# Editing a nanobody against a Tissierella YdhG-like protein

The target was a YdhG-like domain-containing protein from Tissierella, possibly a single domain of it.

Target sequence: MQESVKLKTIDEYIGTCSEEIQPKLRKLRQIILDASPELTEKISWNMPTFYFKGNVIHFAAHKRHIGLYCGAETVKVFSNILHSYKTSNGTIQISNDRELDIDLIQNIVRFNIEGNRNK

Starting nanobody: EVQLQASGGGLVQAGGSLRLSCAASGSILSIEGMAWYRQSPGKERELVAKSFDGDTDYADSVKGRFTISNDAAKNTVDLQMNSLKPEDTAVYYCNALVEVKDGGGLELEEVWGQGTQVTVSS

Predicted complex (target, then binder):
């Protein structure tokens, strides 16, 4: 993101990204929403954020990857099936060239939803 | 709670340099991203520099003159400003995306620091 615009919606965020990645970002948004009807959307730190009794997941487009921010505990829990991804404390990097893994993403989202449920 | 404190501003002659620092304190697990914004009188706050997830971005007006960097030992993010111009005069604000300790699950929070004045005389 080169210049700051006060973003209010995920659609506005996606519109600021390169045209070539926009379809993939829209697909990612829908994959996350399809994981649970309990999720609501918002913008946090100028990036897409999904919420249920606390933040569940964020994503952001970068130059060569999409960053999926699910939290350090979740990355650790899923580490056995994340070997082919570049990861750090609370982030998973999905290369722009890589197909979105629907089941993986939805399992991560549902794990975080259950983590928030008894809040 | 998490707090950001920006410092390092001041008065400098055109062509000079300043180094701004943004220090984070509180119950922080990690700093996921850091940015510097600035606001001139009568104008909207604008992004100056951002460091997030391996990418660094600069406003066109500061490219080649400003450098964002971090100091993990001090838990700070710095903005080195070289070749300053009168147009760089503004209040500079740091902003961070932090993961906090006391959340059950994902707790990324956006935090703003207080501004620090930079004035560049011609």
């Amino acid at each position: 993101m080169q210049e700051s615009v006060k973003l209010k919606t995920i659609d506005e965020y996606i519109g600021t990204c390169s045209e070539e990645i926009q379809p993939k970002l829209r697909k990612l948004r829908q994959i996350i929403l399809d994981a649970s009807p309990e999720l609501t959307e918002k913008i946090s730190w100028n990036m897409p954020t999904f919420y249920f009794k606390g933040n569940v997941i964020h994503f952001a487009a970068h130059k060569r990857h999409i960053g999926l921010y699910c939290g350090a505990e979740t990355v650790k829990v899923f580490s056995n099936i994340l070997h082919s991804y570049k990861t750090s404390n609370g982030t998973i990097q999905i290369s722009n060239d890589r197909e979105l893994d629907i089941d993986l993403i939805q399992n991560i989202v549902r794990f975080n939803i259950e983590g928030n449920r008894n809040k | 709670e998490v707090q950001l404190q920006a410092s390092g501003g001041g008065l400098v002659q055109a062509g000079g340099s300043l180094r701004l620092s943004c220090a984070a304190s509180g119950s922080i697990l990690s700093i996921e991203g850091m940015a510097w914004y600035r606001q001139s009188p009568g104008k909207e706050r604008e992004l100056v520099a951002k460091s997030f997830d391996g990418d660094t971005d600069y406003a066109d007006s500061v490219k080649g003159r400003f450098t964002i960097s971090n100091d993990a030992a001090k838990n700070t993010v710095d903005l080195q400003m070289n070749s300053l111009k009168p147009e760089d005069t503004a209040v500079y604000y740091c902003n961070a995306l932090v993961e906090v300790k006391d959340g059950g699950g994902l707790e990324l929070e956006e935090v703003w620091g207080q501004g620090t004045q930079v004035t560049v005389s011609s």

In the starting model, the nanobody's CDR2 loop lay against a largely polar patch of the target formed by His62, Lys63, His65, Tyr69 and Gln93. CDR3 reached across to the target's Trp45, His58 and Cys70. Numbering runs sequentially along each chain and follows no antibody scheme.

All structures and binding effects here were computed, not measured, and may be mistaken.

## 1. D53I

The binder's Asp53, in CDR2, hydrogen-bonded to the target's His62, His65, Tyr69 and Gln93. For D53I, the predicted result was a regression from the starting design. The variant had no reliable placement on the target, plausibly because an isoleucine side chain cannot form those bonds.

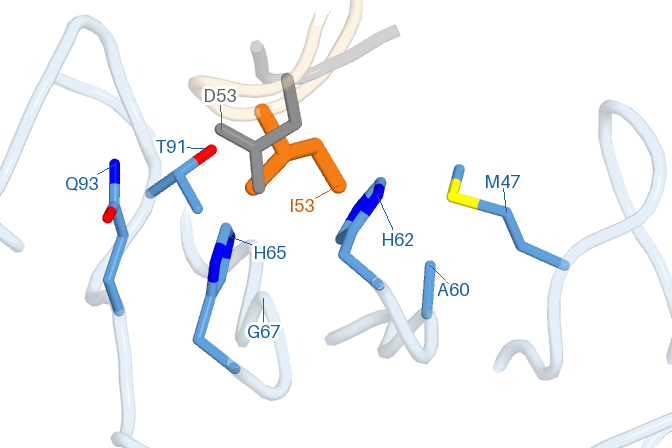
D53I, with the old side chain gray, the new one orange, and target residues including His62, His65 and Gln93 blue. Only one of the repeated predictions is pictured each time, with dashes for its possible hydrogen bonds; the text goes by what most predictions agree on, which may be fewer bonds.

## 2. D53P/L106F

This design replaced Asp53 together with CDR3's Leu106, which rested against the target's Asn55, Ile57, His58 and Cys70. D53P/L106F left predicted binding about unchanged and was not kept.

Pro53 lacked aspartate's side-chain bonds, though it touched target Ser88 and its backbone bonded to His65. Phe106 met target Val56, His58, Cys70, Gly71 and Asn112. A loss at one position may have cancelled a gain at the other.

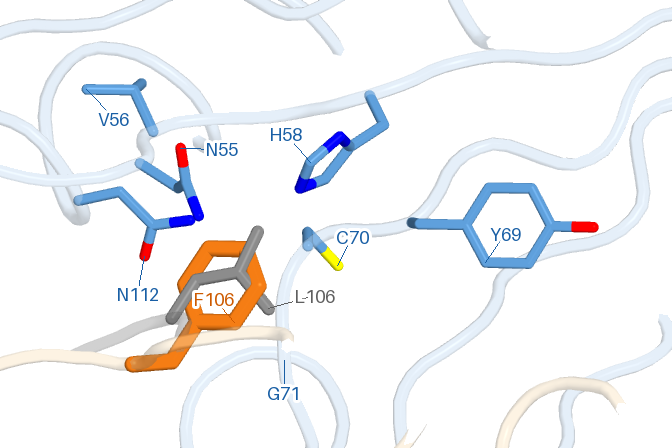
L106F among target Val56, His58, Cys70 and Asn112.

## 3. Y58T/L108F

The binder's Tyr58, in CDR2, had no lasting contact, while CDR3's Leu108 leaned on target His58. With Y58T/L108F, the complex was expected to form about as readily, so the starting sequence remained the working design. Phe108 added contact with target Tyr69, but binder Glu107 lost its salt bridge to target Lys119, perhaps an even trade.

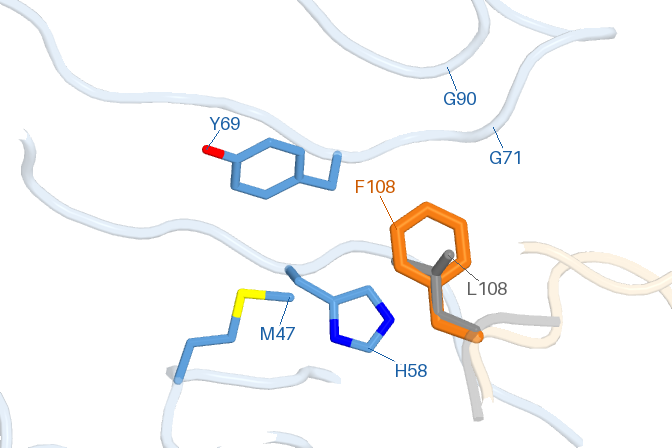
L108F beside target Met47, His58 and Tyr69.

## 4. D55K/E99L

CDR2's Asp55 hydrogen-bonded to the target's His62 and Lys63 backbone, and CDR3's Glu99 grazed target Gly71 and Ala72. The D55K/E99L variant was predicted to be a far weaker binder than the working design. No dependable bound structure emerged. A positive charge beside target Lys63 could be repulsive, although the edits were not tested separately.

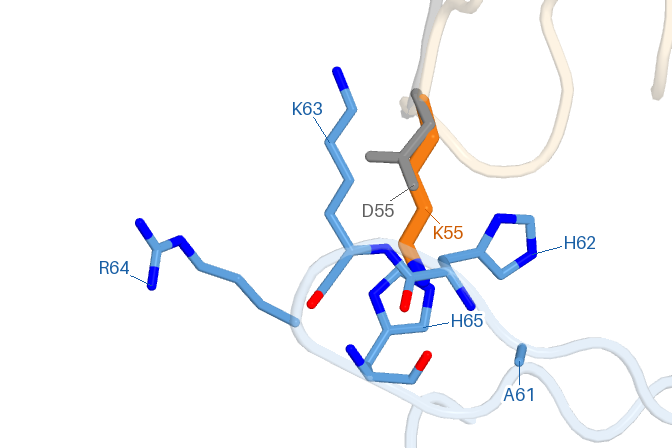
D55K overlaid on the earlier design's pose, near target His62, Lys63 and Arg64.

## 5. E32Y/L108I

CDR1's Glu32 only brushed target Thr91, and the binder's Leu108 sat against target His58. Introducing E32Y/L108I improved predicted binding, and this became the working design.

Tyr32 lay across target Tyr69, Gly90 and Thr91. Ile108 still met target His58 and added packing and a backbone hydrogen bond with Trp45, which lost contact with binder Lys50, Phe52 and Asn95. Binder Ser30 also bonded to the backbone of target Asn89. The aromatic ring probably covered surface that glutamate had left open, but either edit could have supplied the gain.

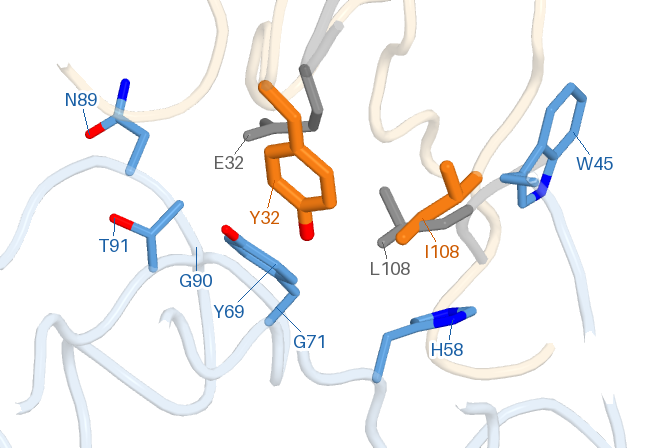
E32Y/L108I with target Trp45, His58, Tyr69 and Thr91.

## 6. E107W

CDR3's Glu107 now made only glancing contact with target Lys119. Checked computationally, E107W looked like a downgrade. The tryptophan found no steady partner, the binder shifted, and CDR2 lost backbone hydrogen bonds to target His65 and Lys63. The bulky ring apparently disturbed the fit, and losing a negative charge near lysine may also have mattered.

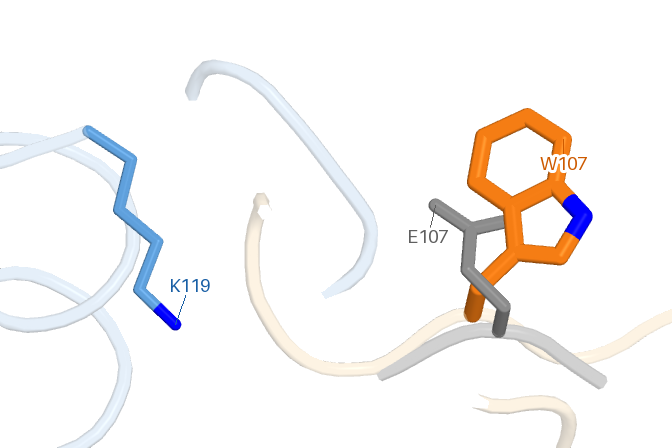
E107W near target Lys119.

## 7. Y32T/K101H

The binder's Tyr32 covered target Tyr69, Gly90 and Thr91, whereas CDR3's Lys101 had no consistent partner. The computed verdict on Y32T/K101H was a step back from the working design. Thr32 retained only target Tyr69, and His101 scarcely reached target Glu73. Reduced coverage at position 32 seemed the likelier cause, though removing a positive charge near Glu73 could have contributed.

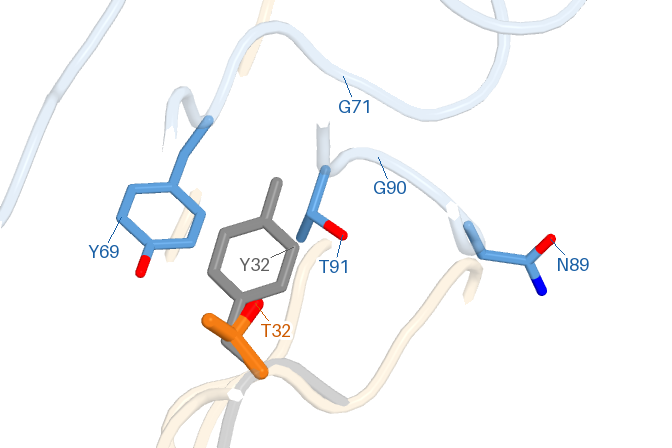
Y32T facing target Tyr69, Gly90 and Thr91.

## 8. D53M

In the working design, Asp53 pressed against target His62 and hydrogen-bonded to His65, Tyr69 and Gln93. D53M greatly weakened modelled binding. The variant could not be positioned with confidence. Methionine is flexible, but flexibility presumably could not make up for a missing carboxylate among so many polar groups.

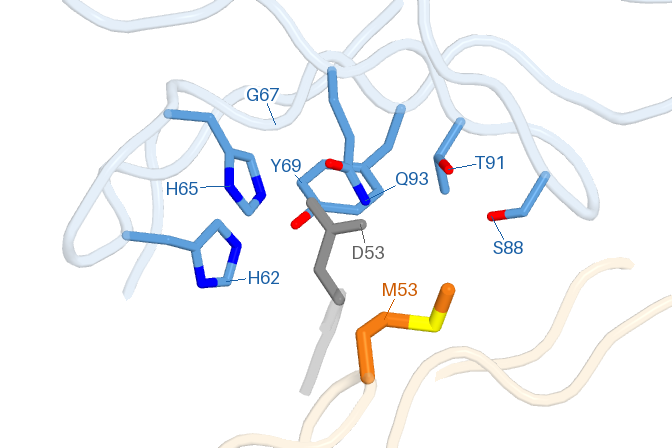
D53M amid target His62, His65, Tyr69 and Gln93.

## 9. L106F

The binder's Leu106 touched target Asn55, His58 and Cys70, with a backbone hydrogen bond to Asn55. With L106F alone, the complex was predicted to form more readily, and the edit was carried forward.

Phe106 gave up that bond but extended the packing to target Val56 and Gly71, while binder Glu99 settled against target Ala72. The broad ring seemed to fill this patch better. That suggested D53P had masked a benefit in design 2, although the surrounding sequence differed.

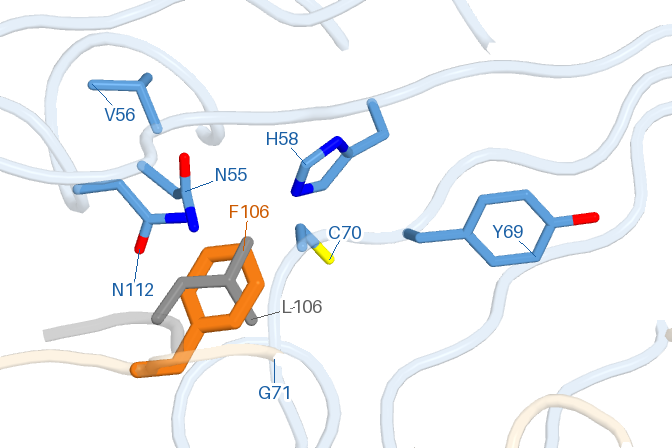
L106F against target Asn55, Val56, His58, Cys70 and Gly71.

## 10. S30R/D53G

CDR1's Ser30 bonded to the backbone of target Asn89, and binder Asp53 held the polar patch around target His65. The S30R/D53G variant came out as a far weaker predicted binder than the working design.

Arg30 touched target Ala72 and Asn89 without serine's hydrogen bond, and Gly53 hardly reached the patch. Losing aspartate probably did much of the damage, given the earlier edits there, but arginine's share was unknown.

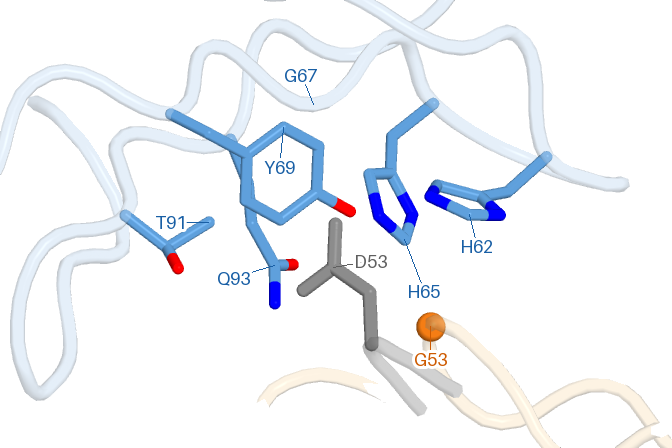
D53G opposite target His62, His65, Tyr69 and Gln93.

## 11. F52M

CDR2's Phe52 nestled against target Met47, His62 and Tyr69. Introducing F52M brought a decline in predicted binding. Met52 exchanged target Met47 for Trp45, and the neighbouring Asp53 lost hydrogen bonds to target His65, through its backbone, and Gln93. The rigid ring may have braced the loop as well as filling space.

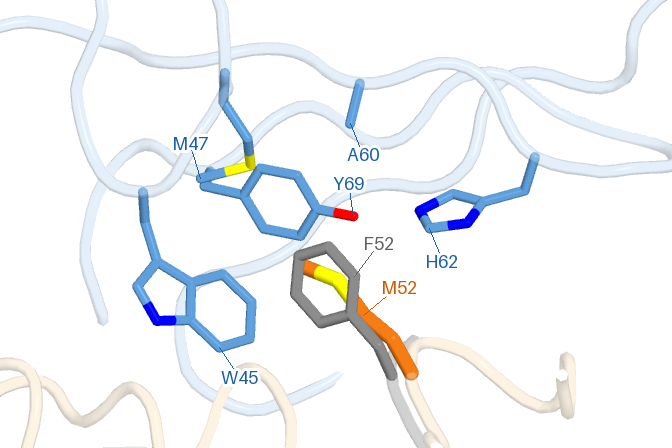
F52M with target Trp45, Met47, His62 and Tyr69.

## 12. L97Y

CDR3's Leu97 lay against target Trp45. In silico, L97Y appeared to be a downgrade. Tyr97 touched the same tryptophan, while binder Glu99 slipped away from target Ala72. These small changes did not clearly explain the result.

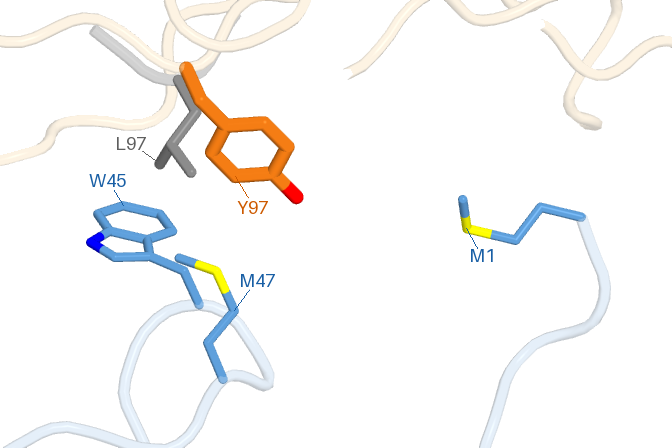
L97Y near target Met1, Trp45 and Met47.

## 13. F52S

Here serine replaced binder Phe52, the ring touching target Met47, His62 and Tyr69. The prediction for F52S was a regression from the working design. Ser52 only skimmed target His62 and Tyr69, and binder Asp53 switched a hydrogen bond from target Tyr69 to Thr91. As with methionine, removing the ring seemed to unsettle its neighbour.

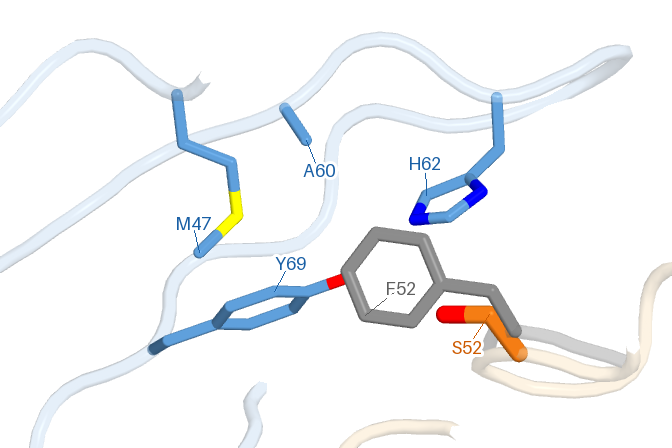
F52S beside target Met47, His62 and Tyr69.

## 14. L29P/D102S

CDR1's Leu29 bonded through its backbone to target Asn89, and CDR3's Asp102 formed a salt bridge with target Lys119. L29P/D102S strengthened predicted binding, and both edits joined the working design.

Pro29 preserved the backbone bond, while Ser102 hydrogen-bonded to Lys119 through both side chain and backbone. Binder Ser30 gained a bond to the backbone of target Gly90, and binder Leu97 reached target Met1, although binder Tyr32 lost touch with Gly90. Proline may have stiffened CDR1 in a useful shape, but neither edit could be credited alone.

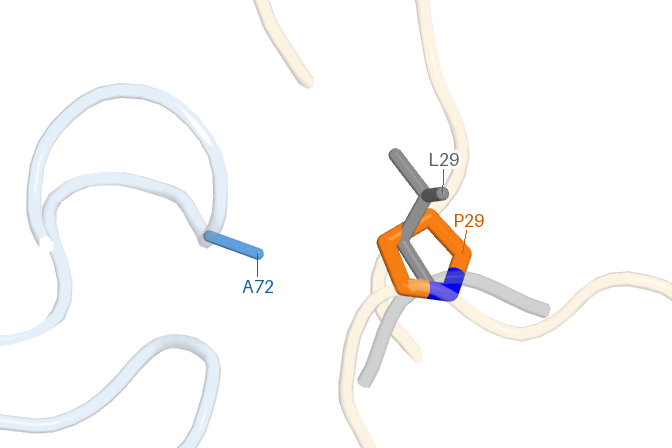
L29P with target Ala72.

## 15. F106L

The binder's Phe106 spanned target Asn55, Val56, His58, Cys70 and Gly71. After the reversion F106L, the complex was expected to form far less readily. Leucine recovered its backbone bond to target Asn55 but packed only against Cys70. Together with design 9, this suggested that the ring's coverage was worth more than that bond.

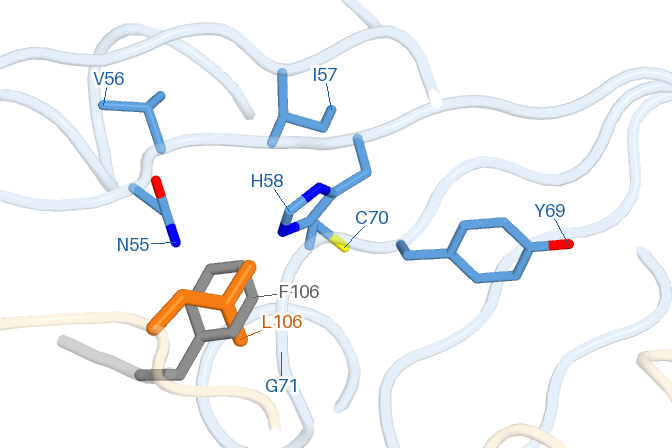
F106L among target Asn55, Val56, His58 and Cys70.

## 16. D53F

The binder's Asp53 still hydrogen-bonded to target His62, His65, Tyr69 and Gln93. The D53F variant was modelled as a weaker binder than the working design.

The nanobody shifted, placing Phe53 against target Trp45, Met47 and Tyr69, while CDR1 lost contacts with target Asn89 and Thr91. The new hydrophobic packing apparently did not repay the lost polar network.

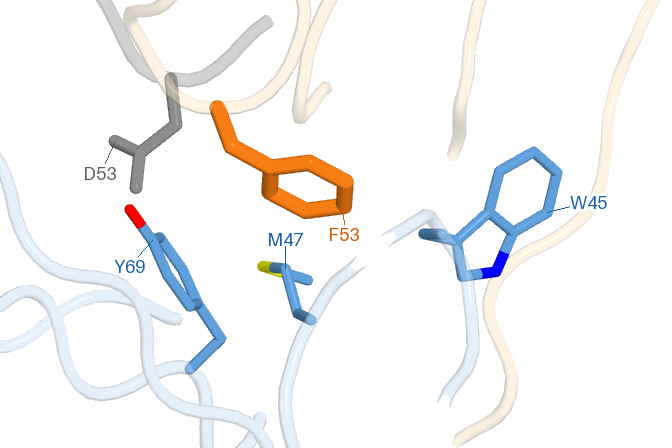
D53F with the old binder overlaid on the new pose, near target Trp45, Met47 and Tyr69.

## 17. D53E/G104R

This design lengthened binder Asp53 within the same polar patch and replaced CDR3's Gly104, which lightly brushed target Gly115, Asn116 and Lys119. Introducing D53E/G104R produced a decline in computed binding.

Glu53 bonded to target His62, His65, Tyr69 and Thr91 but missed Gln93. Arg104 touched target Gly115, and binder Ser30 lost its hold on target Asn89 and Gly90. Glutamate may have been too long despite having the same charge, though arginine could also have been responsible.

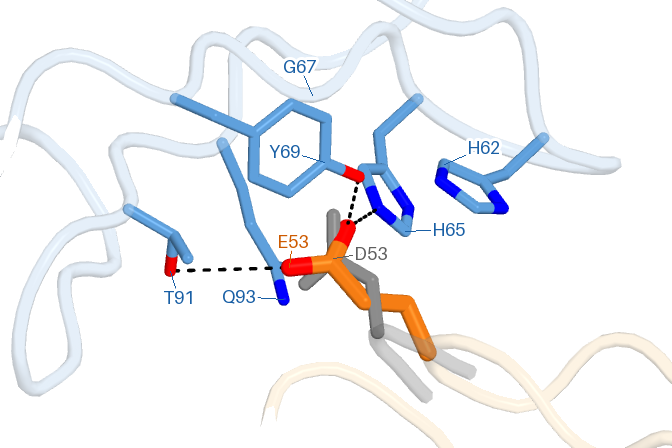
D53E amid target His62, His65, Tyr69, Thr91 and Gln93.

## What the target wants

The best design was design 14, carrying L29P/E32Y/D102S/L106F/L108I. It was predicted to bind far better than the start, with a confidently modelled interface.

Final sequence: EVQLQASGGGLVQAGGSLRLSCAASGSIPSIYGMAWYRQSPGKERELVAKSFDGDTDYADSVKGRFTISNDAAKNTVDLQMNSLKPEDTAVYYCNALVEVKSGGGFEIEEVWGQGTQVTVSS

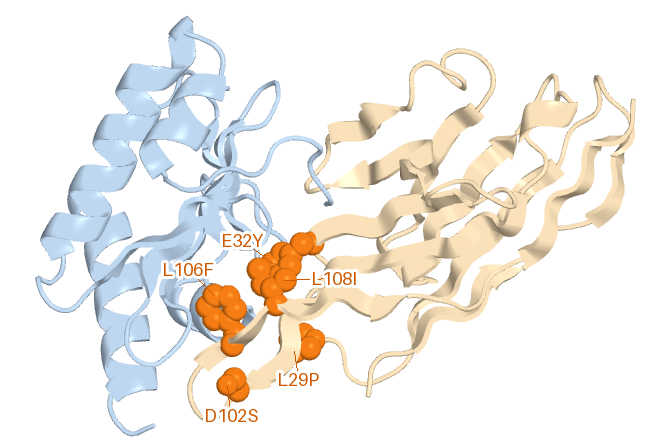
The whole final complex, with the target pale blue, the binder pale orange and side chains that differ from the start as orange spheres.

The predictions favor a short, acidic Asp53 on the binder, facing the target's His62, His65, Tyr69 and Gln93. No design that replaced it came out ahead. They also favor aromatic rings at binder positions 52 and 106, the first against target Met47, His62 and Tyr69, the second across target Val56, His58 and Cys70. Single edits supported each of these preferences, as well as leucine over tyrosine at binder position 97, against target Trp45.

The evidence elsewhere came from paired edits and was less certain. It favors the binder's broad Tyr32 over target Tyr69 and Thr91, aliphatic Ile108 against target Trp45 and His58, and acidic Asp55 beside target Lys63. Rigid Pro29 near target Asn89 and small, polar Ser102 at target Lys119 were favored together.

The models argue against hydrophobic side chains at binder position 53, giving up the rings at 52 or 106, tryptophan at 107, and probably a positive charge at 55. Added bulk looked useful where it covered more of the target while leaving the hydrogen bonds of CDR2 largely intact.